Student: The target is a LysR family transcriptional regulator substrate-binding protein from Staphylococcus.

Target sequence: MNSGFLNIGITPTLAFHILHKILPKFMNVFPNIKINLVEGTSQDIENQVLEGKVDLCLNTLPLLNRNIQYTQIYTEPIYLVVPPQHHLYKRIQQNEVNSTEIMSLISHDHFIILKDRYGLKQIINKALETYDIYPNVILETSNVDNAHRLAISAGVLTFIPSSSIEHNSDAIYVELNQSFTNTVVIGYKDTKNLTKVCDEFISLTLKQFN

Starting binder: MNKESIINLLAIIVISYNPDADKEEVEDMLYEAIKSSDSDSRKLVEEFLEKQFPDNEDIREKMKEALMAFIEFLKK

The predicted pose of the binder on its target:
């Protein structure tokens, strides 16, 4: 009998998008491992790793704490979301502007954007800086999928990772430069203290997304 | 087996996407779905999600996939 504990910190957005692809498979292979799931912001779950309250966290780069080590699971592109009501929509649809031109035309546009305390927000901020975008932010949300829905409804811009694309949306999704990515990781305190249970969870997760 | 930890997380996910959702109501639905037949479980989840996310088919479909994967596991 292989018993033990596995304490995992996770953001609700990552739990929504990926946990069902990982955790049932893990529990089928290791049915006697007791699992504790703790949710929070990127900052909260990193602090819990450092405090020893969780063994692993599922998070995105950049990590807010330099003392956390990680294994990269996957990387996905980031998109600008352009709703049908936006003044550039028709021009993009008709291929009258390329992605570089689009970024130069939205410098003072209106946005709904993710709040701080998430790694993805830091990537969005770097994109805004790189493209010289000085957004008029009309609302901030704690959930990027909520920002997506609200931006489409309000007819304003936002940024999302590719996992948040909605197939029933009329919005146009403009891929950002490949230097701007959402990178999903498993974080932990250090590699030399990883238990076999943690190693097996990491291995299974890598196989799922490899 | 940590059924309670999984159900707590699933409820928090629903609330993250609908802040007006009631956590006990989500948990009660999940417990009922786990003890119901497979067809009744799917119907319970679908009706609940239509109530919680009436205007977003994409969220309903993704949430149904996530919830049903865990419910099916927990029934075993």
């Amino acid at each position: 009998m292989n018993s033990g504990f596995l304490n995992i910190g996770i953001t609700p957005t990552l739990a929504f998008h990926i946990l069902h692809k990982i955790l049932p498979k893990f529990m089928n292979v290791f049915p006697n491992i007791k699992i504790n799931l703790v949710e929070g912001t990127s900052q909260d779950i990193e602090n819990q790793v450092l405090e020893g309250k969780v063994d692993l966290c599922l998070n995105t780069l950049p990590l807010l704490n330099r003392n956390i080590q990680y294994t990269q699971i996957y990387t996905e592109p980031i998109y600008l979301v352009v709703p049908p009501q936006h003044h550039l929509y028709k021009r993009i649809q008709q291929n009258e502007v390329n992605s570089t031109e689009i970024m130069s035309l939205i410098s003072h546009d209106h946005f709904i954007i993710l709040k701080d305390r998430y790694g993805l927000k830091q990537i969005i901020n770097k994109a805004l800086e790189t493209y010289d975008i000085y957004p008029n932010v009309i609302l901030e949300t704690s959930n990027v999928d909520n920002a997506h829905r609200l931006a489409i409804s309000a007819g304003v811009l936002t940024f999302i990772p590719s996992s948040s694309i909605e197939h029933n949306s009329d919005a146009i999704y403009v891929e950002l430069n490949q230097s701007f990515t959402n990178t999903v990781v498993i974080g932990y305190k250090d590699t030399k203290n990883l238990t076999k249970v943690c190693d097996e969870f990491i291995s299974l997760t890598l196989k799922q997304f490899n | 087996m940590n059924k309670e930890s999984i159900i707590n997380l699933l409820a928090i996910i629903v609330i993250s996407y609908n802040p007006d959702a009631d956590k006990e109501e989500v948990e009660d639905m999940l417990y009922e779905a786990i003890k119901s037949s497979d067809s009744d479980s799917r119907k319970l989840v679908e009706e609940f999600l239509e109530k919680q996310f009436p205007d977003n088919e994409d969220i309903r479909e993704k949430m149904k996939e996530a919830l049903m994967a865990f419910i099916e596991f927990l029934k075993k």

Tutor: All structures and binding outcomes here are computational predictions, not measurements.

Student: What happens with binder edits I13→L in helix 1 and D58→L in helix 4?

Tutor: Computed binding drops sharply, so the start remains the working design. L13 keeps isoleucine's contacts with target A15 and F16. L58, however, cannot make aspartate's hydrogen bonds to the backbone of target H167 and N168. That may matter, but the edits' effects cannot be separated.

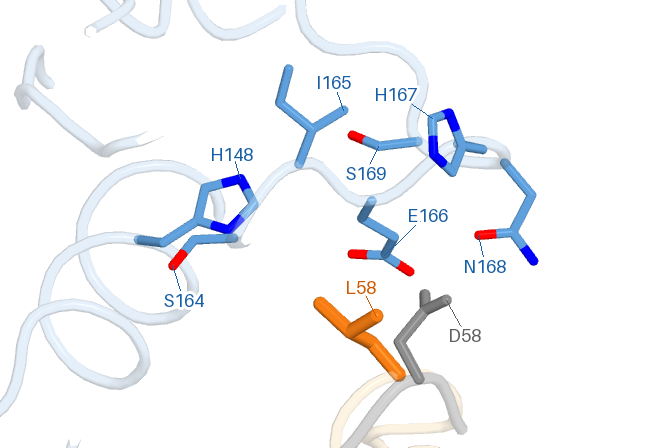
D58→L near target E166, H167 and N168, with the old side chain gray, the new one orange and target residues blue. Only one of the repeated predictions is pictured each time, with dashes for its possible hydrogen bonds; the description keeps to bonds found in a majority of the models.

Student: And N56→D, in a binder loop?

Tutor: Computed binding stays about level, and N56 remains. The asparagine only grazes target R149 and E166, while aspartate forms a salt bridge with R149. Placing a negative charge near E166 may offset that gain.

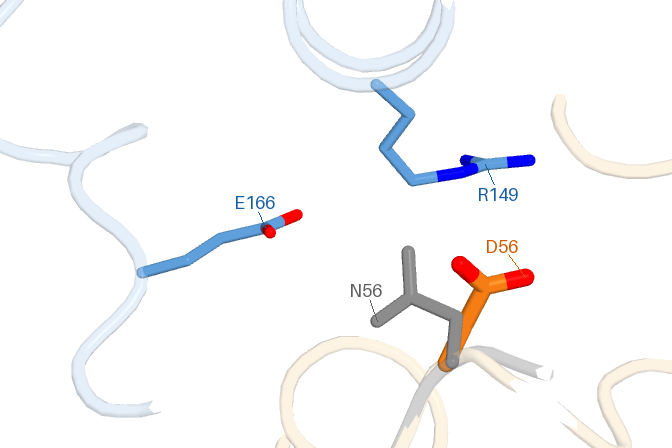
N56→D beside target R149 and E166.

Student: What about I6→E with L9→V, both in helix 1?

Tutor: Computed binding falls steeply, and neither edit is kept. I6 originally rests against target M27, and L9 against target L37. The edited binder has no reliably predicted placement, so its contacts are unknown. Adding charge and shortening a side chain may together undermine this hydrophobic patch.

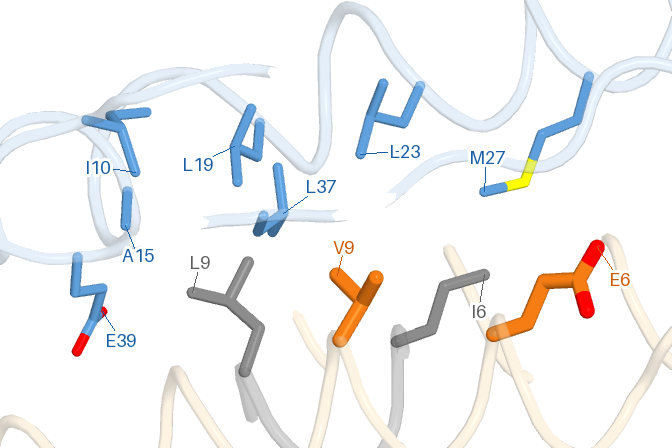
I6→E and L9→V with target L23, M27, L37 and E39.

Student: How does A66→F in helix 4 fare?

Tutor: Computed binding goes up, and this becomes the working design. Alanine touches only target H20, whereas phenylalanine also reaches A15 and F16. The large nonpolar ring probably fills space that alanine leaves empty.

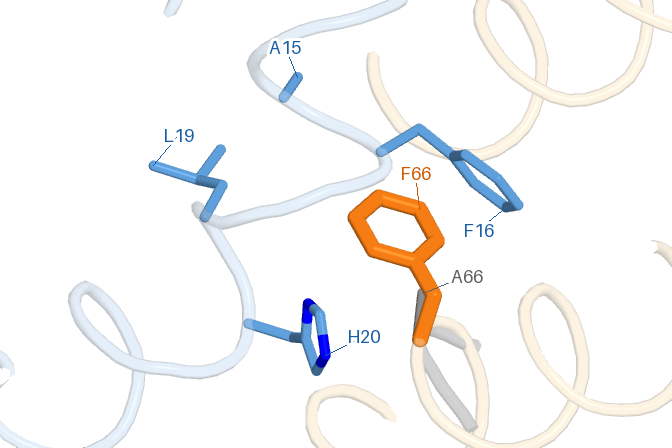
A66→F among target A15, F16, L19 and H20.

Student: What does D58→E do?

Tutor: It makes little difference to computed binding, so D58 stays. The longer glutamate gives up aspartate's contact with the target N168 side chain but keeps the backbone hydrogen bonds to H167 and N168. It also leaves a negative charge beside target E166, so the local chemistry is much the same.

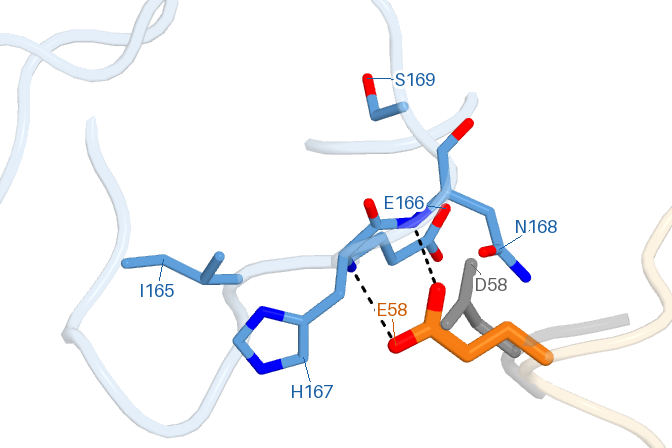
D58→E alongside target E166, H167 and N168.

Student: And F73→Y, late in helix 4?

Tutor: Computed binding holds steady, and we retain F73. Tyrosine loses phenylalanine's contact with target P24 but still lies against M27 and N28. Its hydroxyl gains no hydrogen bond to the target, so it seems to add little.

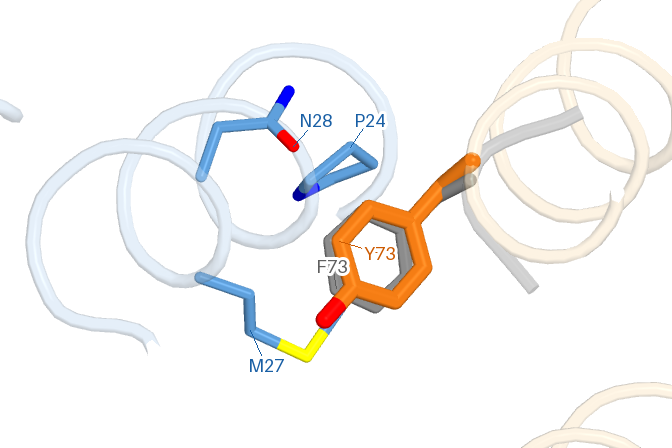
F73→Y near target P24, M27 and N28.

Student: What about F70→L in the same helix?

Tutor: Computed binding goes down, so F70 stays. Its ring spans target L19, H20, L23 and P24, while leucine reaches only H20 and P24. Hydrophobic character alone appears insufficient without the reach to those target leucines.

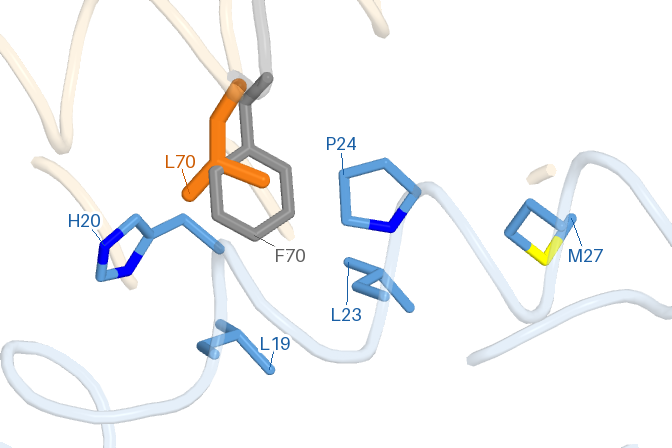
F70→L facing target L19, H20, L23 and P24.

Student: Suppose helix 1 takes N2→Y and Y17→F.

Tutor: There is a large fall in computed binding, and the pair is dropped. Y2 still touches target M27 and I35 but loses asparagine's hydrogen bonds to the backbone of I33 and I35. F17 keeps tyrosine's neighbours but lacks the hydroxyl that bonds to target D145. Either loss could contribute.

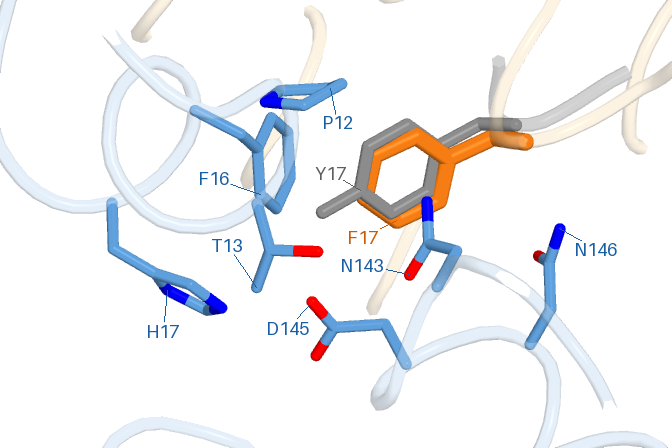
Y17→F near target F16, N143 and D145.

Student: What comes of F66→Q?

Tutor: Computed binding goes down a long way, so F66 remains. Glutamine still touches target F16 and H20, and it adds hydrogen bonds to H20 and the A15 backbone. These apparently cannot replace the ring's nonpolar packing, perhaps because burying an amide means stripping away its water.

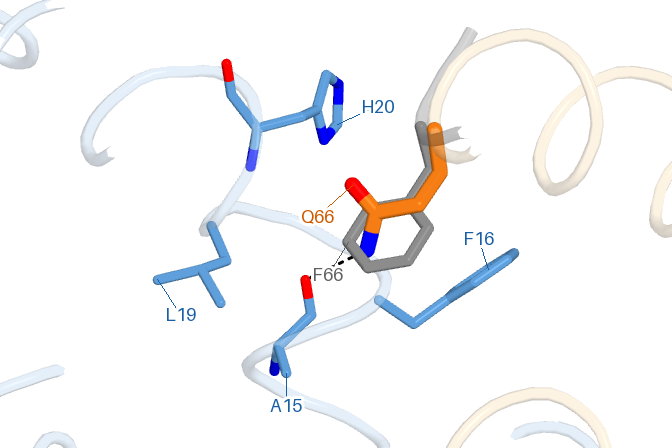
F66→Q beside target A15, F16 and H20.

Student: And Y17→W together with K62→R in helix 4?

Tutor: The pair sends computed binding far lower and is set aside. Tryptophan reaches target R149 but loses tyrosine's N143 contact and D145 hydrogen bond. Arginine preserves lysine's contacts with target F16 and the S163 backbone, adding a bond to the I165 backbone. Binder N2 also lets go of target I33 and I35, so no single cause stands out.

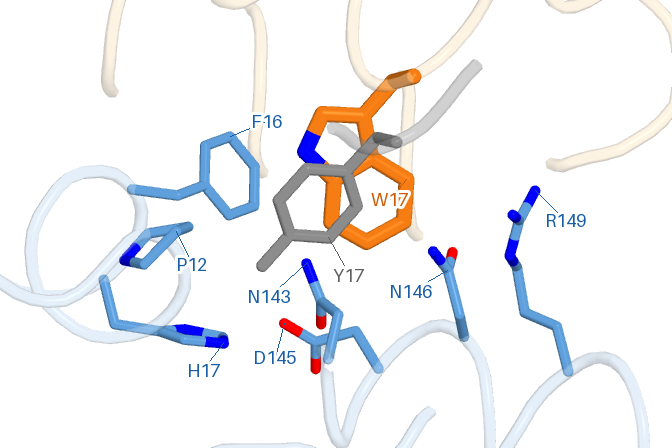
Y17→W near target F16, N143, D145 and R149.

Student: How about I6→F with A69→N in helix 4?

Tutor: Computed binding declines heavily, leaving the working design unchanged. F6 extends beyond isoleucine's partner, target M27, to L23 and L37, and N69 meets target H20, which alanine only brushes. Binder N2 again loses its backbone partners. Extra bulk might displace the start of helix 1, but the contacts don't settle it.

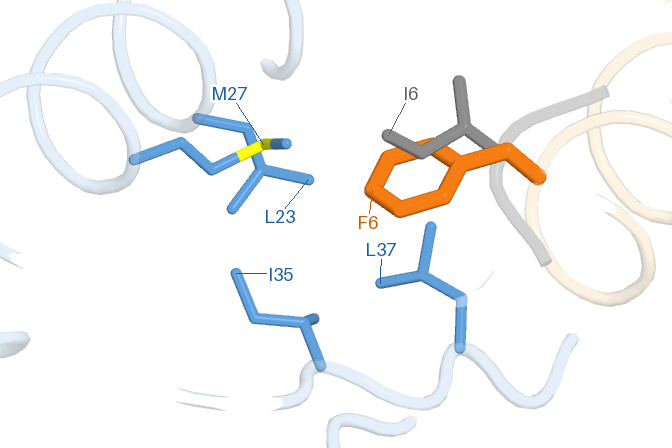
I6→F among target L23, M27, I35 and L37.

Student: What happens with S16→Y in helix 1 and D58→Y?

Tutor: Computed binding barely moves, and neither is adopted. Y16 trades serine's hydrogen bonds with target N143 and N146 for one to the S142 backbone. Y58 gives up the bonds to target H167 and N168, but bonds to the I165 backbone and removes the like charge beside E166. The gains and losses may cancel.

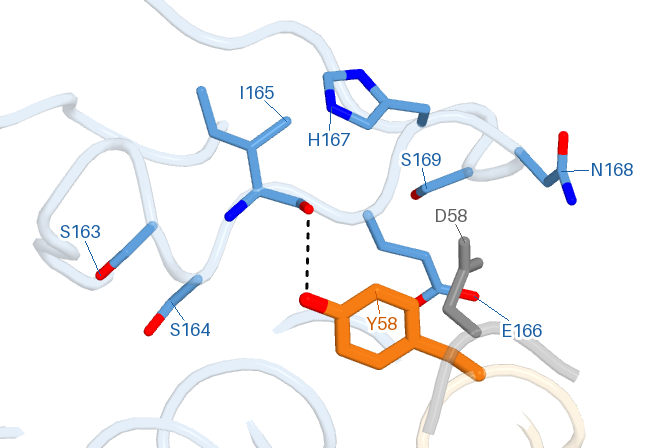
D58→Y along target I165, E166, H167 and N168.

Student: And I13→K combined with Y17→F?

Tutor: Computed binding is essentially unchanged, so I13 and Y17 stay. Lysine loses isoleucine's contact with target A15, but forms a salt bridge with E39 and a hydrogen bond to the P12 backbone. F17 loses the target D145 bond, and binder N2 loses its bonds too. Lysine may compensate, so those bonds are not indispensable in every setting.

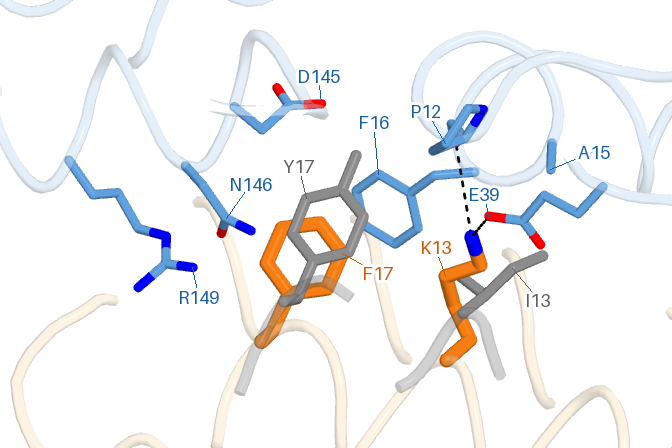
I13→K and Y17→F with target P12, F16, E39 and D145.

Student: What about M1→S at the binder's tip, with L9→F?

Tutor: Computed binding rises, making this the working design, with F66 still in place. Serine gives up methionine's contact with target K34. Where leucine touches only target L37, F9 also reaches I10, A15, L19 and E39. Filling this largely hydrophobic site is a plausible reason, though neither edit appears alone.

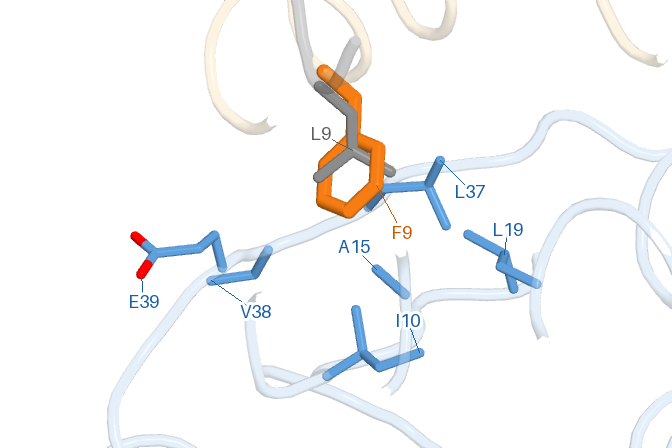
L9→F among target I10, A15, L19, L37 and E39.

Student: How do F9→T and F66→M fare together?

Tutor: Computed binding comes out about the same, and both phenylalanines stay. Threonine loses target I10, A15 and L19 but keeps L37 and forms a hydrogen bond with E39. Methionine loses target A15 while still covering F16 and H20. The new bond and methionine's flexible nonpolar chain may compensate, so rings are not the only option here.

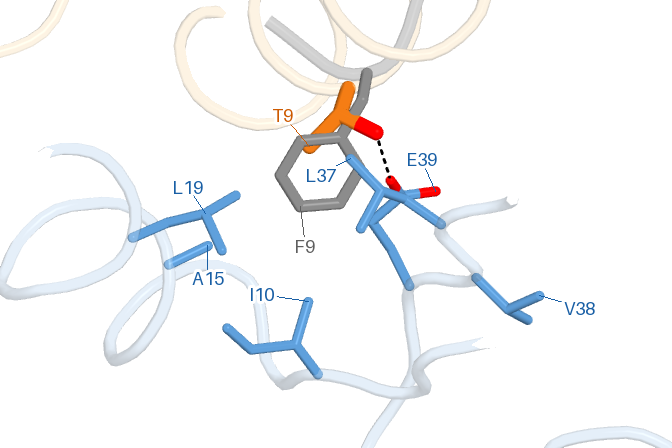
F9→T near target L37 and E39.

Student: Which design is best overall?

Tutor: The one carrying M1→S, L9→F and A66→F, with computed binding above the start and a confidently predicted interface.

Final binder: SNKESIINFLAIIVISYNPDADKEEVEDMLYEAIKSSDSDSRKLVEEFLEKQFPDNEDIREKMKEFLMAFIEFLKK

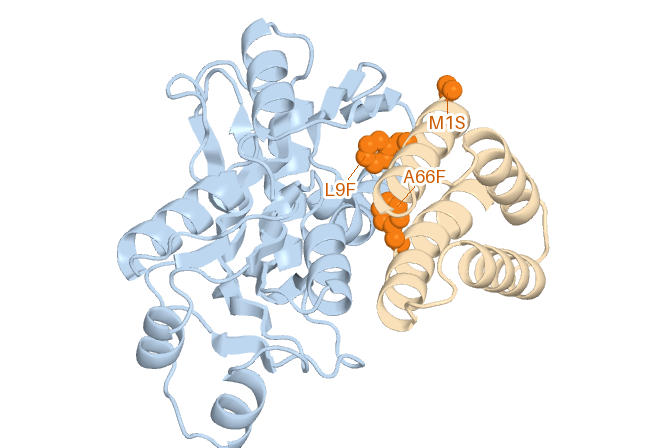
The final complex, with the target pale blue, the binder pale orange and side chains that differ from the start as orange spheres.

Student: What does this target want from a binder?

Tutor: The predictions favor large nonpolar side chains against the target helix running from A15 to N28. The clearest cases are binder position 66, where phenylalanine beats alanine and glutamine, and position 70, where it beats leucine. Position 73 accepts phenylalanine or tyrosine. At position 9, phenylalanine bridges that helix and target L37, although the combination of T9 and M66 does about as well.

Around this core, the favored design keeps binder I6 against target M27 and I13 against A15 and F16. Binder N2, S16, Y17, D58 and K62 supply hydrogen bonds, several to the target backbone. Some of these can be exchanged for other polar contacts without predicted gain or loss.

The predictions argue against glutamine at 66 and leucine at 70. They also caution against charge or extra bulk at 6, and against dropping hydrogen bonds without replacement, though that evidence comes from paired edits. An added salt bridge or a longer list of contacts does not by itself raise computed binding.